Scientist: How does a small protein grip a surface where greasy patches lie between charged side chains, and a strand offers backbone hydrogen bonds alongside? That is the problem posed by our target, a mycothiol-dependent maleylpyruvate isomerase metal-binding domain-containing protein from Nocardioidaceae.

The target sequence is: MTQTLPGSVELLDRALGYTRARLAVVHSELLCRPTPCEGWTLADLLAHLEDGLDTFTEAAGGAVEVRGGSTAAGRLDSLRDKACALLAAWSEPTPGDVVIETAGAHVDLAAPTLVATAALEVTVHGWDVGQSTGERAAIPANLAQHLLPIAHRLVGAGDRGARFKRARPVPAMAPYDQRLLGFLGRT

The starting minibinder, 63 residues long, is: MSLEEELRELLLKSETVRIYKRDGKVVVSDGNGEVVFDEMSEKVIVMVIQSIIEVKREKREQQ

Predicted complex (target, then binder):
Amino acid sequence: MTQTLPGSVELLDRALGYTRARLAVVHSELLCRPTPCEGWTLADLLAHLEDGLDTFTEAAGGAVEVRGGSTAAGRLDSLRDKACALLAAWSEPTPGDVVIETAGAHVDLAAPTLVATAALEVTVHGWDVGQSTGERAAIPANLAQHLLPIAHRLVGAGDRGARFKRARPVPAMAPYDQRLLGFLGRT
Amino acid sequence: MSLEEELRELLLKSETVRIYKRDGKVVVSDGNGEVVFDEMSEKVIVMVIQSIIEVKREKREQQ
Repeated sequence: MTQTLPGSVELLDRALGYTRARLAVVHSELLCRPTPCEGWTLADLLAHLEDGLDTFTEAAGGAVEVRGGSTAAGRLDSLRDKACALLAAWSEPTPGDVVIETAGAHVDLAAPTLVATAALEVTVHGWDVGQSTGERAAIPANLAQHLLPIAHRLVGAGDRGARFKRARPVPAMAPYDQRLLGFLGRT
Repeated sequence: MSLEEELRELLLKSETVRIYKRDGKVVVSDGNGEVVFDEMSEKVIVMVIQSIIEVKREKREQQ
């Protein structure tokens, strides 16, 4: 049931590796291409990914900025640096409950949840990048296998329309990546 | 007005927020104002993070 922080950090590391490979083929001529995120170009998706990396990193520090991110120039190099920063921020020996703290309360396990959420977001948007660039590497089966229960736990049963499309039926024997993408309303 | 709409209004005004637990509820605060969600759950925490990411995008587009 409950993710451990070291297990979640390992999952995030795998997610970043997958998505870094997808990002490696991006160049300026591709930035106007559509993505599976309706209405978003690849440039929009990369900006969103950057905002996500920043937010998850800042959550490790306890205060989250609500400012716009960097300009489009240099974003690919910035994404690479921010992926490293995210992993480093959560790999510290004793990150606290950076999202949740109360005086006299029990230690909350919010940190594993945040890191697991980051792993899911990074992986799914890495897949979206690949769809946009045409370099369509499947999400590795082991990564998808571990992300699938996280997705079921963290994503609401009914689609909101704003974040995820309606879950799509997928055969029970389908590969884990297809089960994960189907649950998230992607194909 | 829903709590999600109140959160969005707070985030649009704020430069920095803290997210913490108070009496079993999730609180998001910029020091001047706050939004309090009636339950402490993983889904509320995720919704708060996603709202922040969305507002970052909106503020970037306004610059």

Colleague: All the structures and outcomes here are computed predictions, with no experimental measurement behind them. The binder lays its second helix across the target's helices and pairs its first strand with a target strand. Each round makes replacements in the template, the best binder so far, and is judged against it.

Scientist: What does Gln50Tyr+Lys56Tyr do to the starting design?

Colleague: Predicted affinity falls sharply. In the second helix, Tyr50 keeps glutamine's contact with target Arg163 and reaches Thr117 and Glu121. Tyr56 also gains neighbors, but trades lysine's salt bridge to target Glu58 for a hydrogen bond. Losing a positive charge beside acidic residues may outweigh the added contacts, though neither replacement is tested alone.

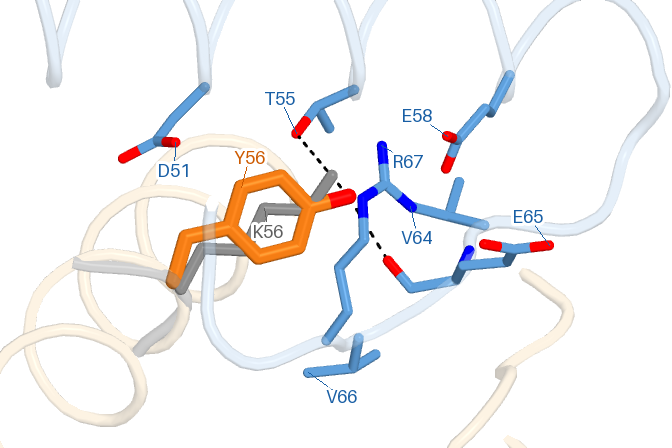
Lys56Tyr is shown near target Asp51, Thr55 and Glu58, with the old side chain gray, the new one orange and target residues blue. Throughout, dashed lines are the polar contacts of just the one model drawn; the description keeps to bonds found in a majority of the models.

Scientist: And Glu15Gln+Val17Leu+Ile49Val?

Colleague: This is predicted to bind worse. Gln15, in a loop, hydrogen-bonds to target Arg67 in place of a salt bridge, while Leu17 preserves the strand pairing. Ile49 lies against target Thr55, Phe56 and Leu114, but the shorter valine reaches only Phe56, perhaps leaving that patch underfilled.

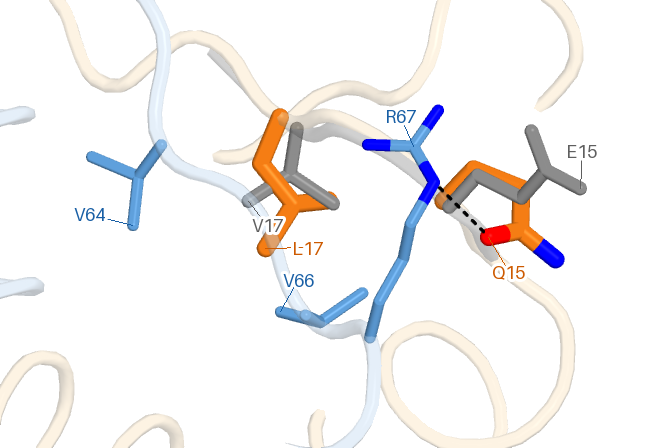
Glu15Gln and Val17Leu appear with target Val64, Val66 and Arg67.

Scientist: How about Leu11Tyr+Val17Leu+Arg60Gln?

Colleague: It is expected to hurt badly. Leu11, in the first helix, rests on target Val66, whereas tyrosine only grazes it. Leu17 keeps valine's contacts. Near the binder's end, Gln60 gives up the salt bridge to target Asp51, and binder residues 56 and 59 lose hydrogen bonds. Together these losses may loosen this side of the interface.

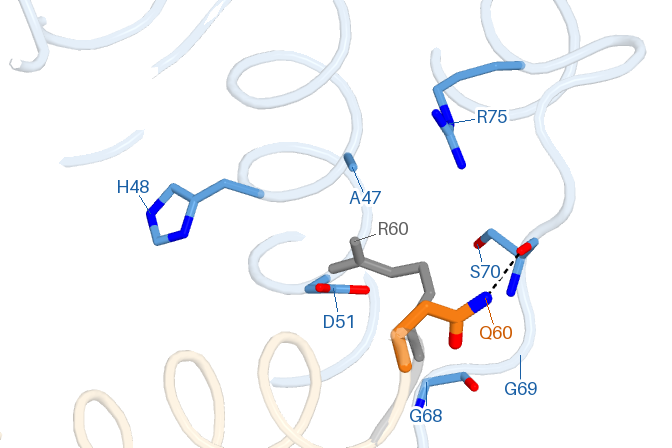
Arg60Gln is drawn with target residues including Asp51, Gly68 and Arg75.

Scientist: What happens with Ser14Ile+Arg57His?

Colleague: Predicted affinity drops. Before and after, loop residue 14 only brushes target Val66, and helix residue 57 only brushes target Trp40 and Asp51. These faint contacts don't explain the result.

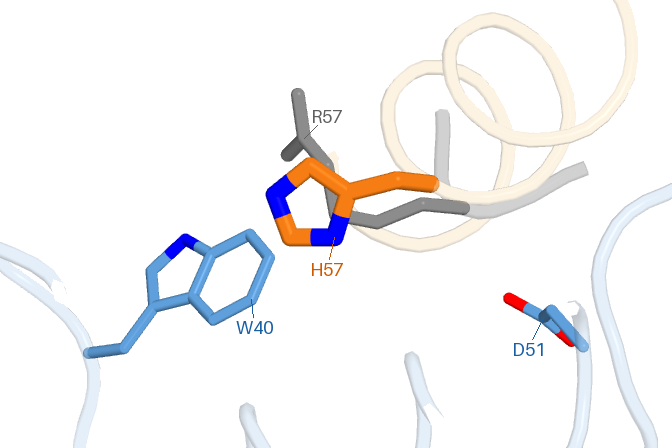
Arg57His is shown beside target Trp40 and Asp51.

Scientist: And Arg22His+Lys56Asp?

Colleague: That is predicted to be very harmful, and the binder no longer has a reliable placement. In the template, Arg22 makes no lasting contact, while Lys56 sits by target Asp51 and Glu58. Aspartate would put a negative charge among those acids, so repulsion is a plausible cause.

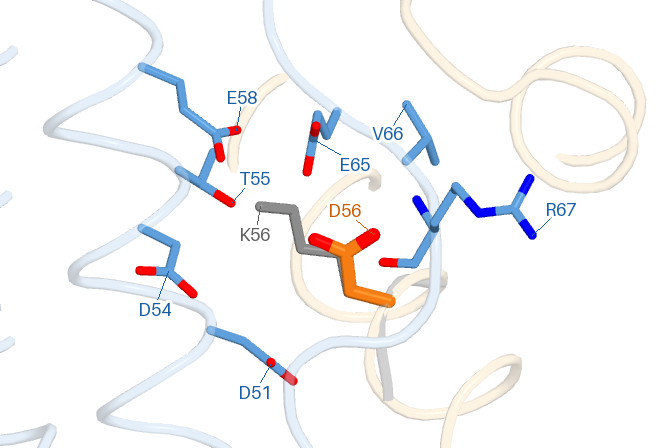
Lys56Asp is pictured with target residues including Asp51, Asp54 and Glu58.

Scientist: What about Lys21Arg+Arg22Lys+Gln50Gly?

Colleague: It is predicted to be harmless, with no clear gain, so the template stays. On the first strand, Arg21 finds a salt bridge to target Asp108, and residue 22 remains out of contact. Gly50 all but loses target Arg163. Either gain and loss cancel, or neither matters much.

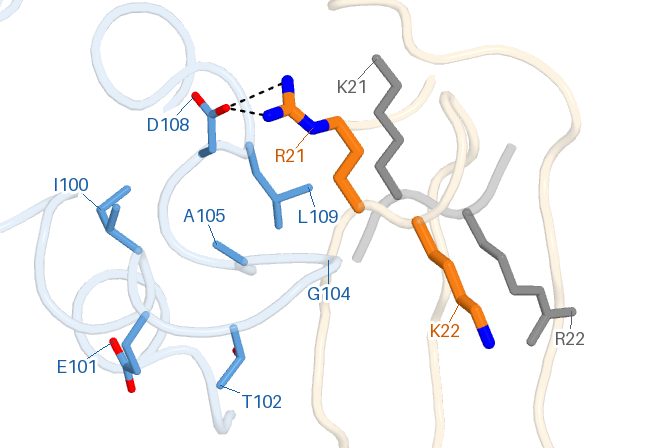
Lys21Arg and Arg22Lys are shown with target residues including Glu101 and Asp108.

Scientist: How does Val17Tyr+Gln50Lys fare?

Colleague: It is expected to hurt. Tyr17 retains the backbone pairing with target Val64, but binder Leu11 and Thr16 lose their packing, possibly displaced by the ring. Lys50 gains a salt bridge to target Asp159 while approaching the like charge of Arg163, which may offset the benefit.

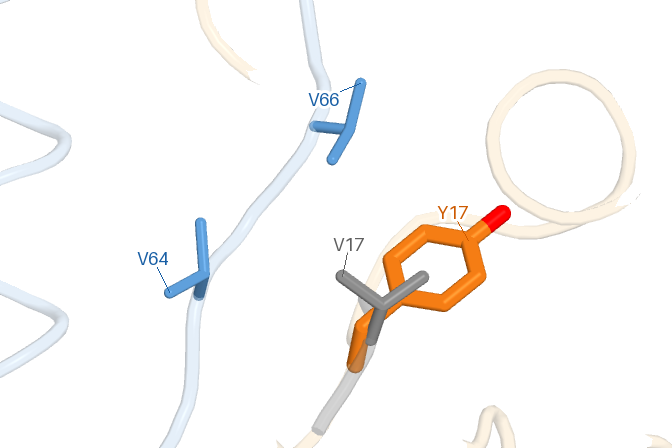
Val17Tyr appears next to target Val64 and Val66.

Scientist: And Met40Phe+Glu42Gln+Val46Leu?

Colleague: The binder is predicted to bind worse. Phe40, just before the second helix, makes a new contact with target Ala110, and Leu46 extends to target Glu121. Gln42, however, gives up glutamate's salt bridge to target Arg153 and its hydrogen bond to Thr113, bonding to Gln3 instead. The lost charge pair or crowding at 46 could be responsible.

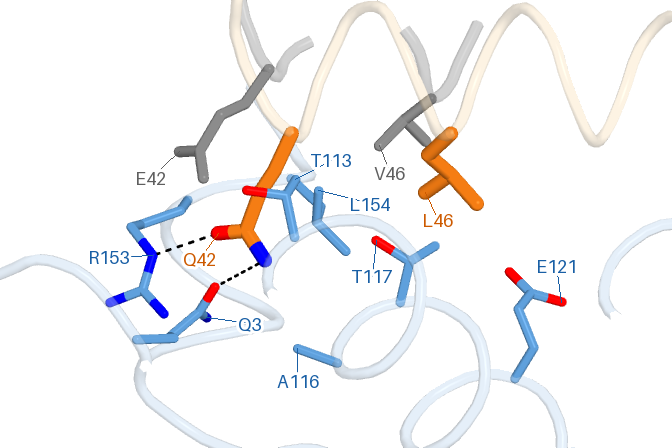
Glu42Gln and Val46Leu are drawn with target residues including Thr113, Thr117, Arg153 and Leu154.

Scientist: What comes of Tyr20Phe+Lys21Ala+Arg22Lys?

Colleague: Predicted affinity is essentially unchanged, and the template is kept. Phe20 settles against target Glu101, which tyrosine only skims, and Ala21 gains a backbone hydrogen bond to it. Residue 22 still has no steady partner. This end of the strand seems tolerant, but these contacts bring no evident reward.

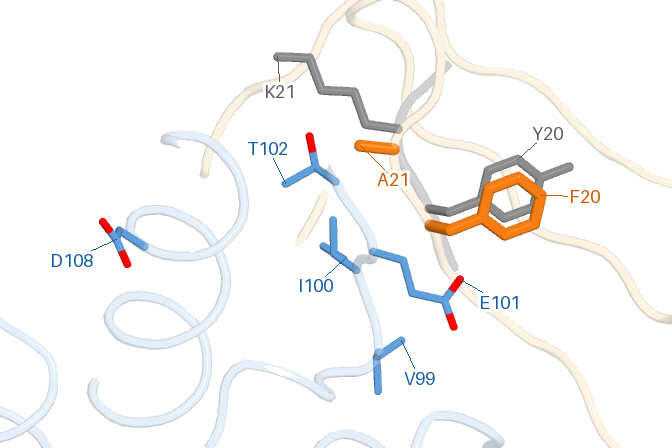
Tyr20Phe and Lys21Ala are shown near target Ile100, Glu101 and Thr102.

Scientist: And Thr16Val+Tyr20Arg+Ile49Lys?

Colleague: This is expected to hurt severely, and no dependable bound arrangement emerges. In the template, Thr16 touches target Ala63 and Tyr20 is peripheral. Lys49 would bring a charge to the greasy patch at target Phe56 and Leu114. Burying charge is costly, making it the likeliest suspect, though the strand replacements could contribute.

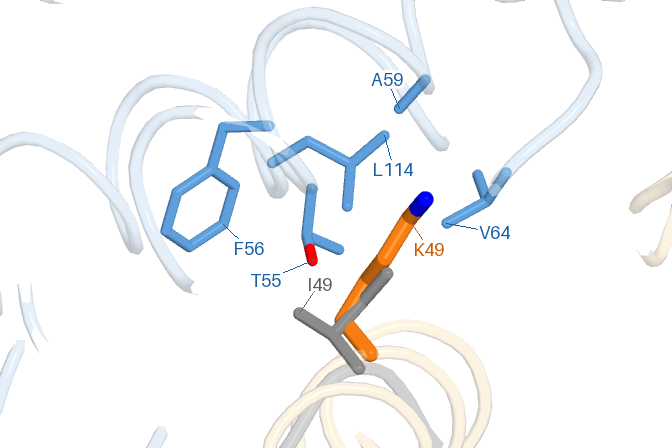
Ile49Lys is pictured with target residues including Thr55, Phe56 and Leu114.

Scientist: What does Lys21Leu+Val46Leu+Gln50Arg give?

Colleague: It is predicted to be harmful. Leu21 picks up target Val107, and Leu46 meets the same target Thr117 and Leu154 as valine does. Arg50, like lysine earlier, pairs with target Asp159 but comes close to Arg163. That recurring repulsion may matter, as may the repeated enlargement at 46.

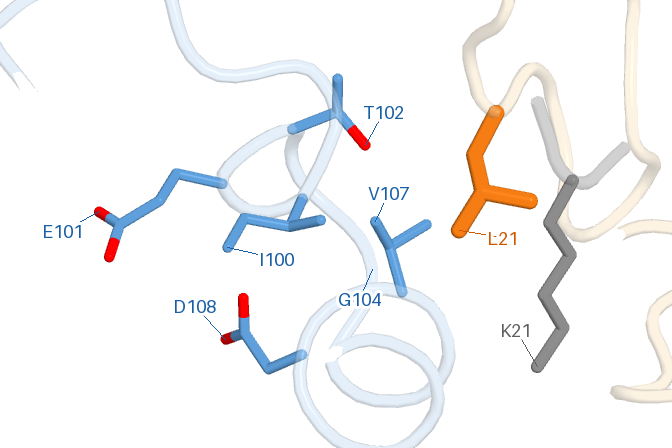
Lys21Leu is shown with target residues including Val107 and Asp108.

Scientist: How about Glu15Lys+Val46Ala+Gln50Trp?

Colleague: Predicted affinity rises, and this becomes the template. Trp50 spreads beyond target Arg163 onto Thr117, Leu154, Asp159 and Phe164, and hydrogen-bonds to Glu121. Ala46 keeps target Leu154 but withdraws from Thr117, perhaps making room for the ring. Binder Lys43 gains hydrogen bonds to the backbone of target His152 and Arg153. Lys15 keeps its backbone bond to target Val66 and loses the Arg67 salt bridge, which therefore seems dispensable. The credit belongs to the combination.

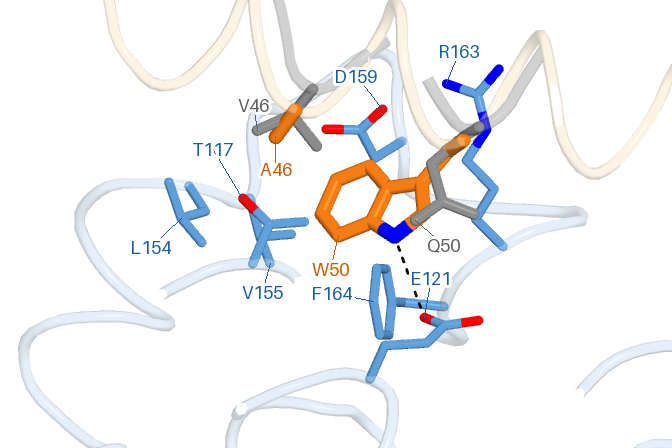
Gln50Trp and Val46Ala appear with target residues including Thr117, Glu121, Leu154, Arg163 and Phe164.

Scientist: What does Lys25Ala+Ile49Met do to that template?

Colleague: It is expected to help, and both replacements carry forward. Residue 25, on the second strand, has no steady contact either way. Met49 meets the same target Thr55, Phe56 and Leu114 as isoleucine, and binder Ile45 gains contact with target Ala110. A longer, flexible nonpolar chain may fit better, but the contacts alone don't establish that.

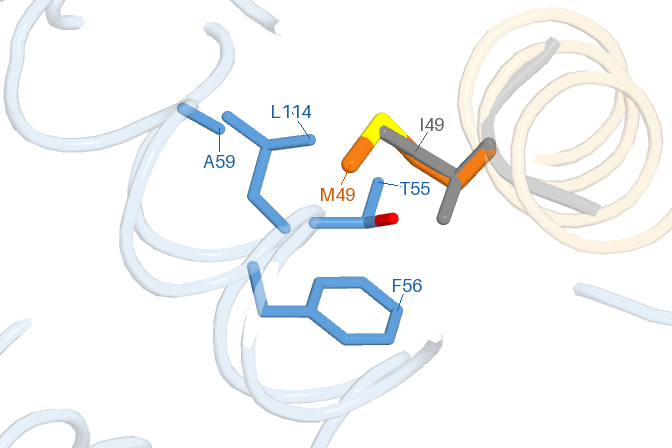
Ile49Met is drawn with target Thr55, Phe56, Ala59 and Leu114.

Scientist: And Arg18Asn+Lys21Ile+Ile53Leu?

Colleague: This is predicted to bind better, so it takes over as the template. Asn18 loosens arginine's contact with target Ala63, and Ile21 makes only glancing contacts. In the second helix, Leu53 keeps target His48, Asp51, Gly52 and Thr55 and adds Glu121. Leucine's shape and greater liking for helices may contribute. The gain comes even though binder Lys56 loses its salt bridge to target Glu58, so that particular pair appears unnecessary.

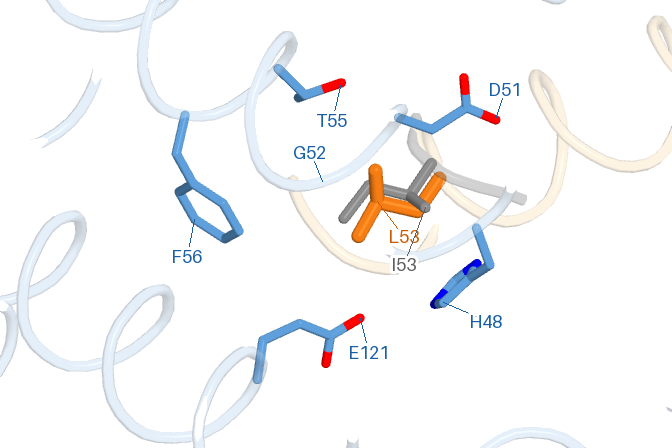
Ile53Leu is shown with target residues including His48, Gly52, Thr55 and Glu121.

Scientist: What about Ile19Lys+Met47Gln+Glu54Ala?

Colleague: Predicted affinity falls. Unlike the loosely touching isoleucine, Lys19 forms a salt bridge to target Asp97 and a backbone bond to Gly62, but it also brings a charged residue against nonpolar Leu114. Residue 47 stays marginal. Ala54 loses glutamate's packing and salt bridge with target Arg163. These costs may exceed the strand's gains.

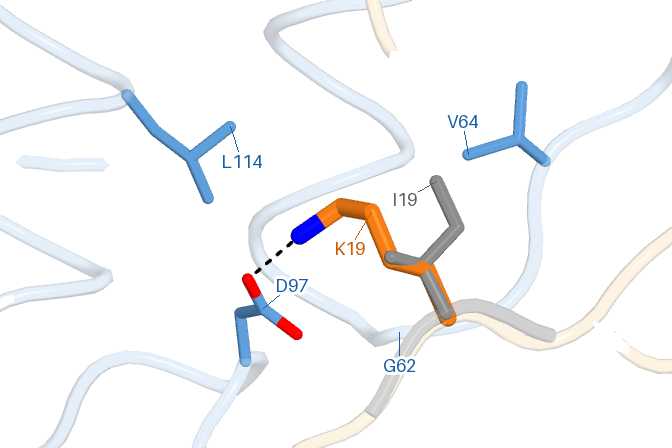
Ile19Lys appears with target Gly62, Val64, Asp97 and Leu114.

Scientist: And Lys43Tyr+Ile45Lys+Ala46Tyr?

Colleague: It is predicted to be strongly harmful. Tyr43 loses the hydrogen bonds to the backbone of target His152 and Arg153. Lys45 keeps target Ala110 but abandons Thr113 and Leu114. Tyr46 occupies target Thr117, Leu154 and Phe164, while binder Trp50 loses Thr117, Leu154 and its bond to Glu121. The two rings appear to compete for space.

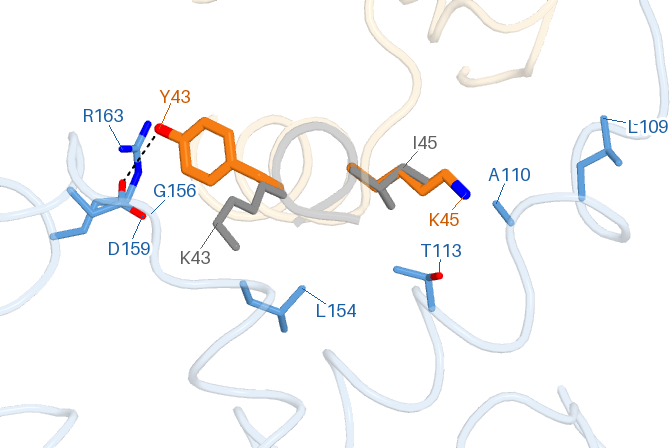
Lys43Tyr and Ile45Lys are pictured with target residues including Ala110, Thr113 and Leu154.

Scientist: Which design comes out best overall?

Colleague: The one combining Glu15Lys+Val46Ala+Gln50Trp, Lys25Ala+Ile49Met and Arg18Asn+Lys21Ile+Ile53Leu. It is predicted to bind far better than the start, with a confidently modelled interface.

Its sequence is: MSLEEELRELLLKSKTVNIYIRDGAVVVSDGNGEVVFDEMSEKVIAMVMWSILEVKREKREQQ

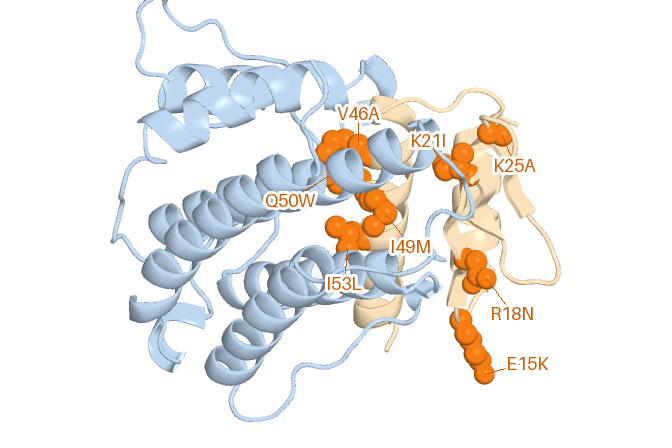
The whole final complex is shown with the target pale blue, the binder pale orange and side chains that differ from the start as orange spheres.

Scientist: So what does this target want from a binder?

Colleague: The predictions favor a helix with a nonpolar face: binder Ile45 and Met49 around target Leu114, Leu53 over target Gly52, and Trp50 between target Leu154 and Arg163, with a small alanine at 46 beside it. Around that face they favor binder Glu42 and Glu54 opposite target Arg153 and Arg163, Lys43 bonding to the target backbone, and Lys56 and Arg60 near target Asp51. Binder residues 15 and 17 supply backbone pairing, while Leu11 and a compact Val17 cover target Val66.

They disfavor charge at binder positions 45 and 49, a shorter chain at 49, positive charge at 50, aspartate or tyrosine at 56, and added bulk at 17 or 46. Since every round combines replacements, each of these preferences is an inference, and extra contacts alone are no promise of better predicted binding.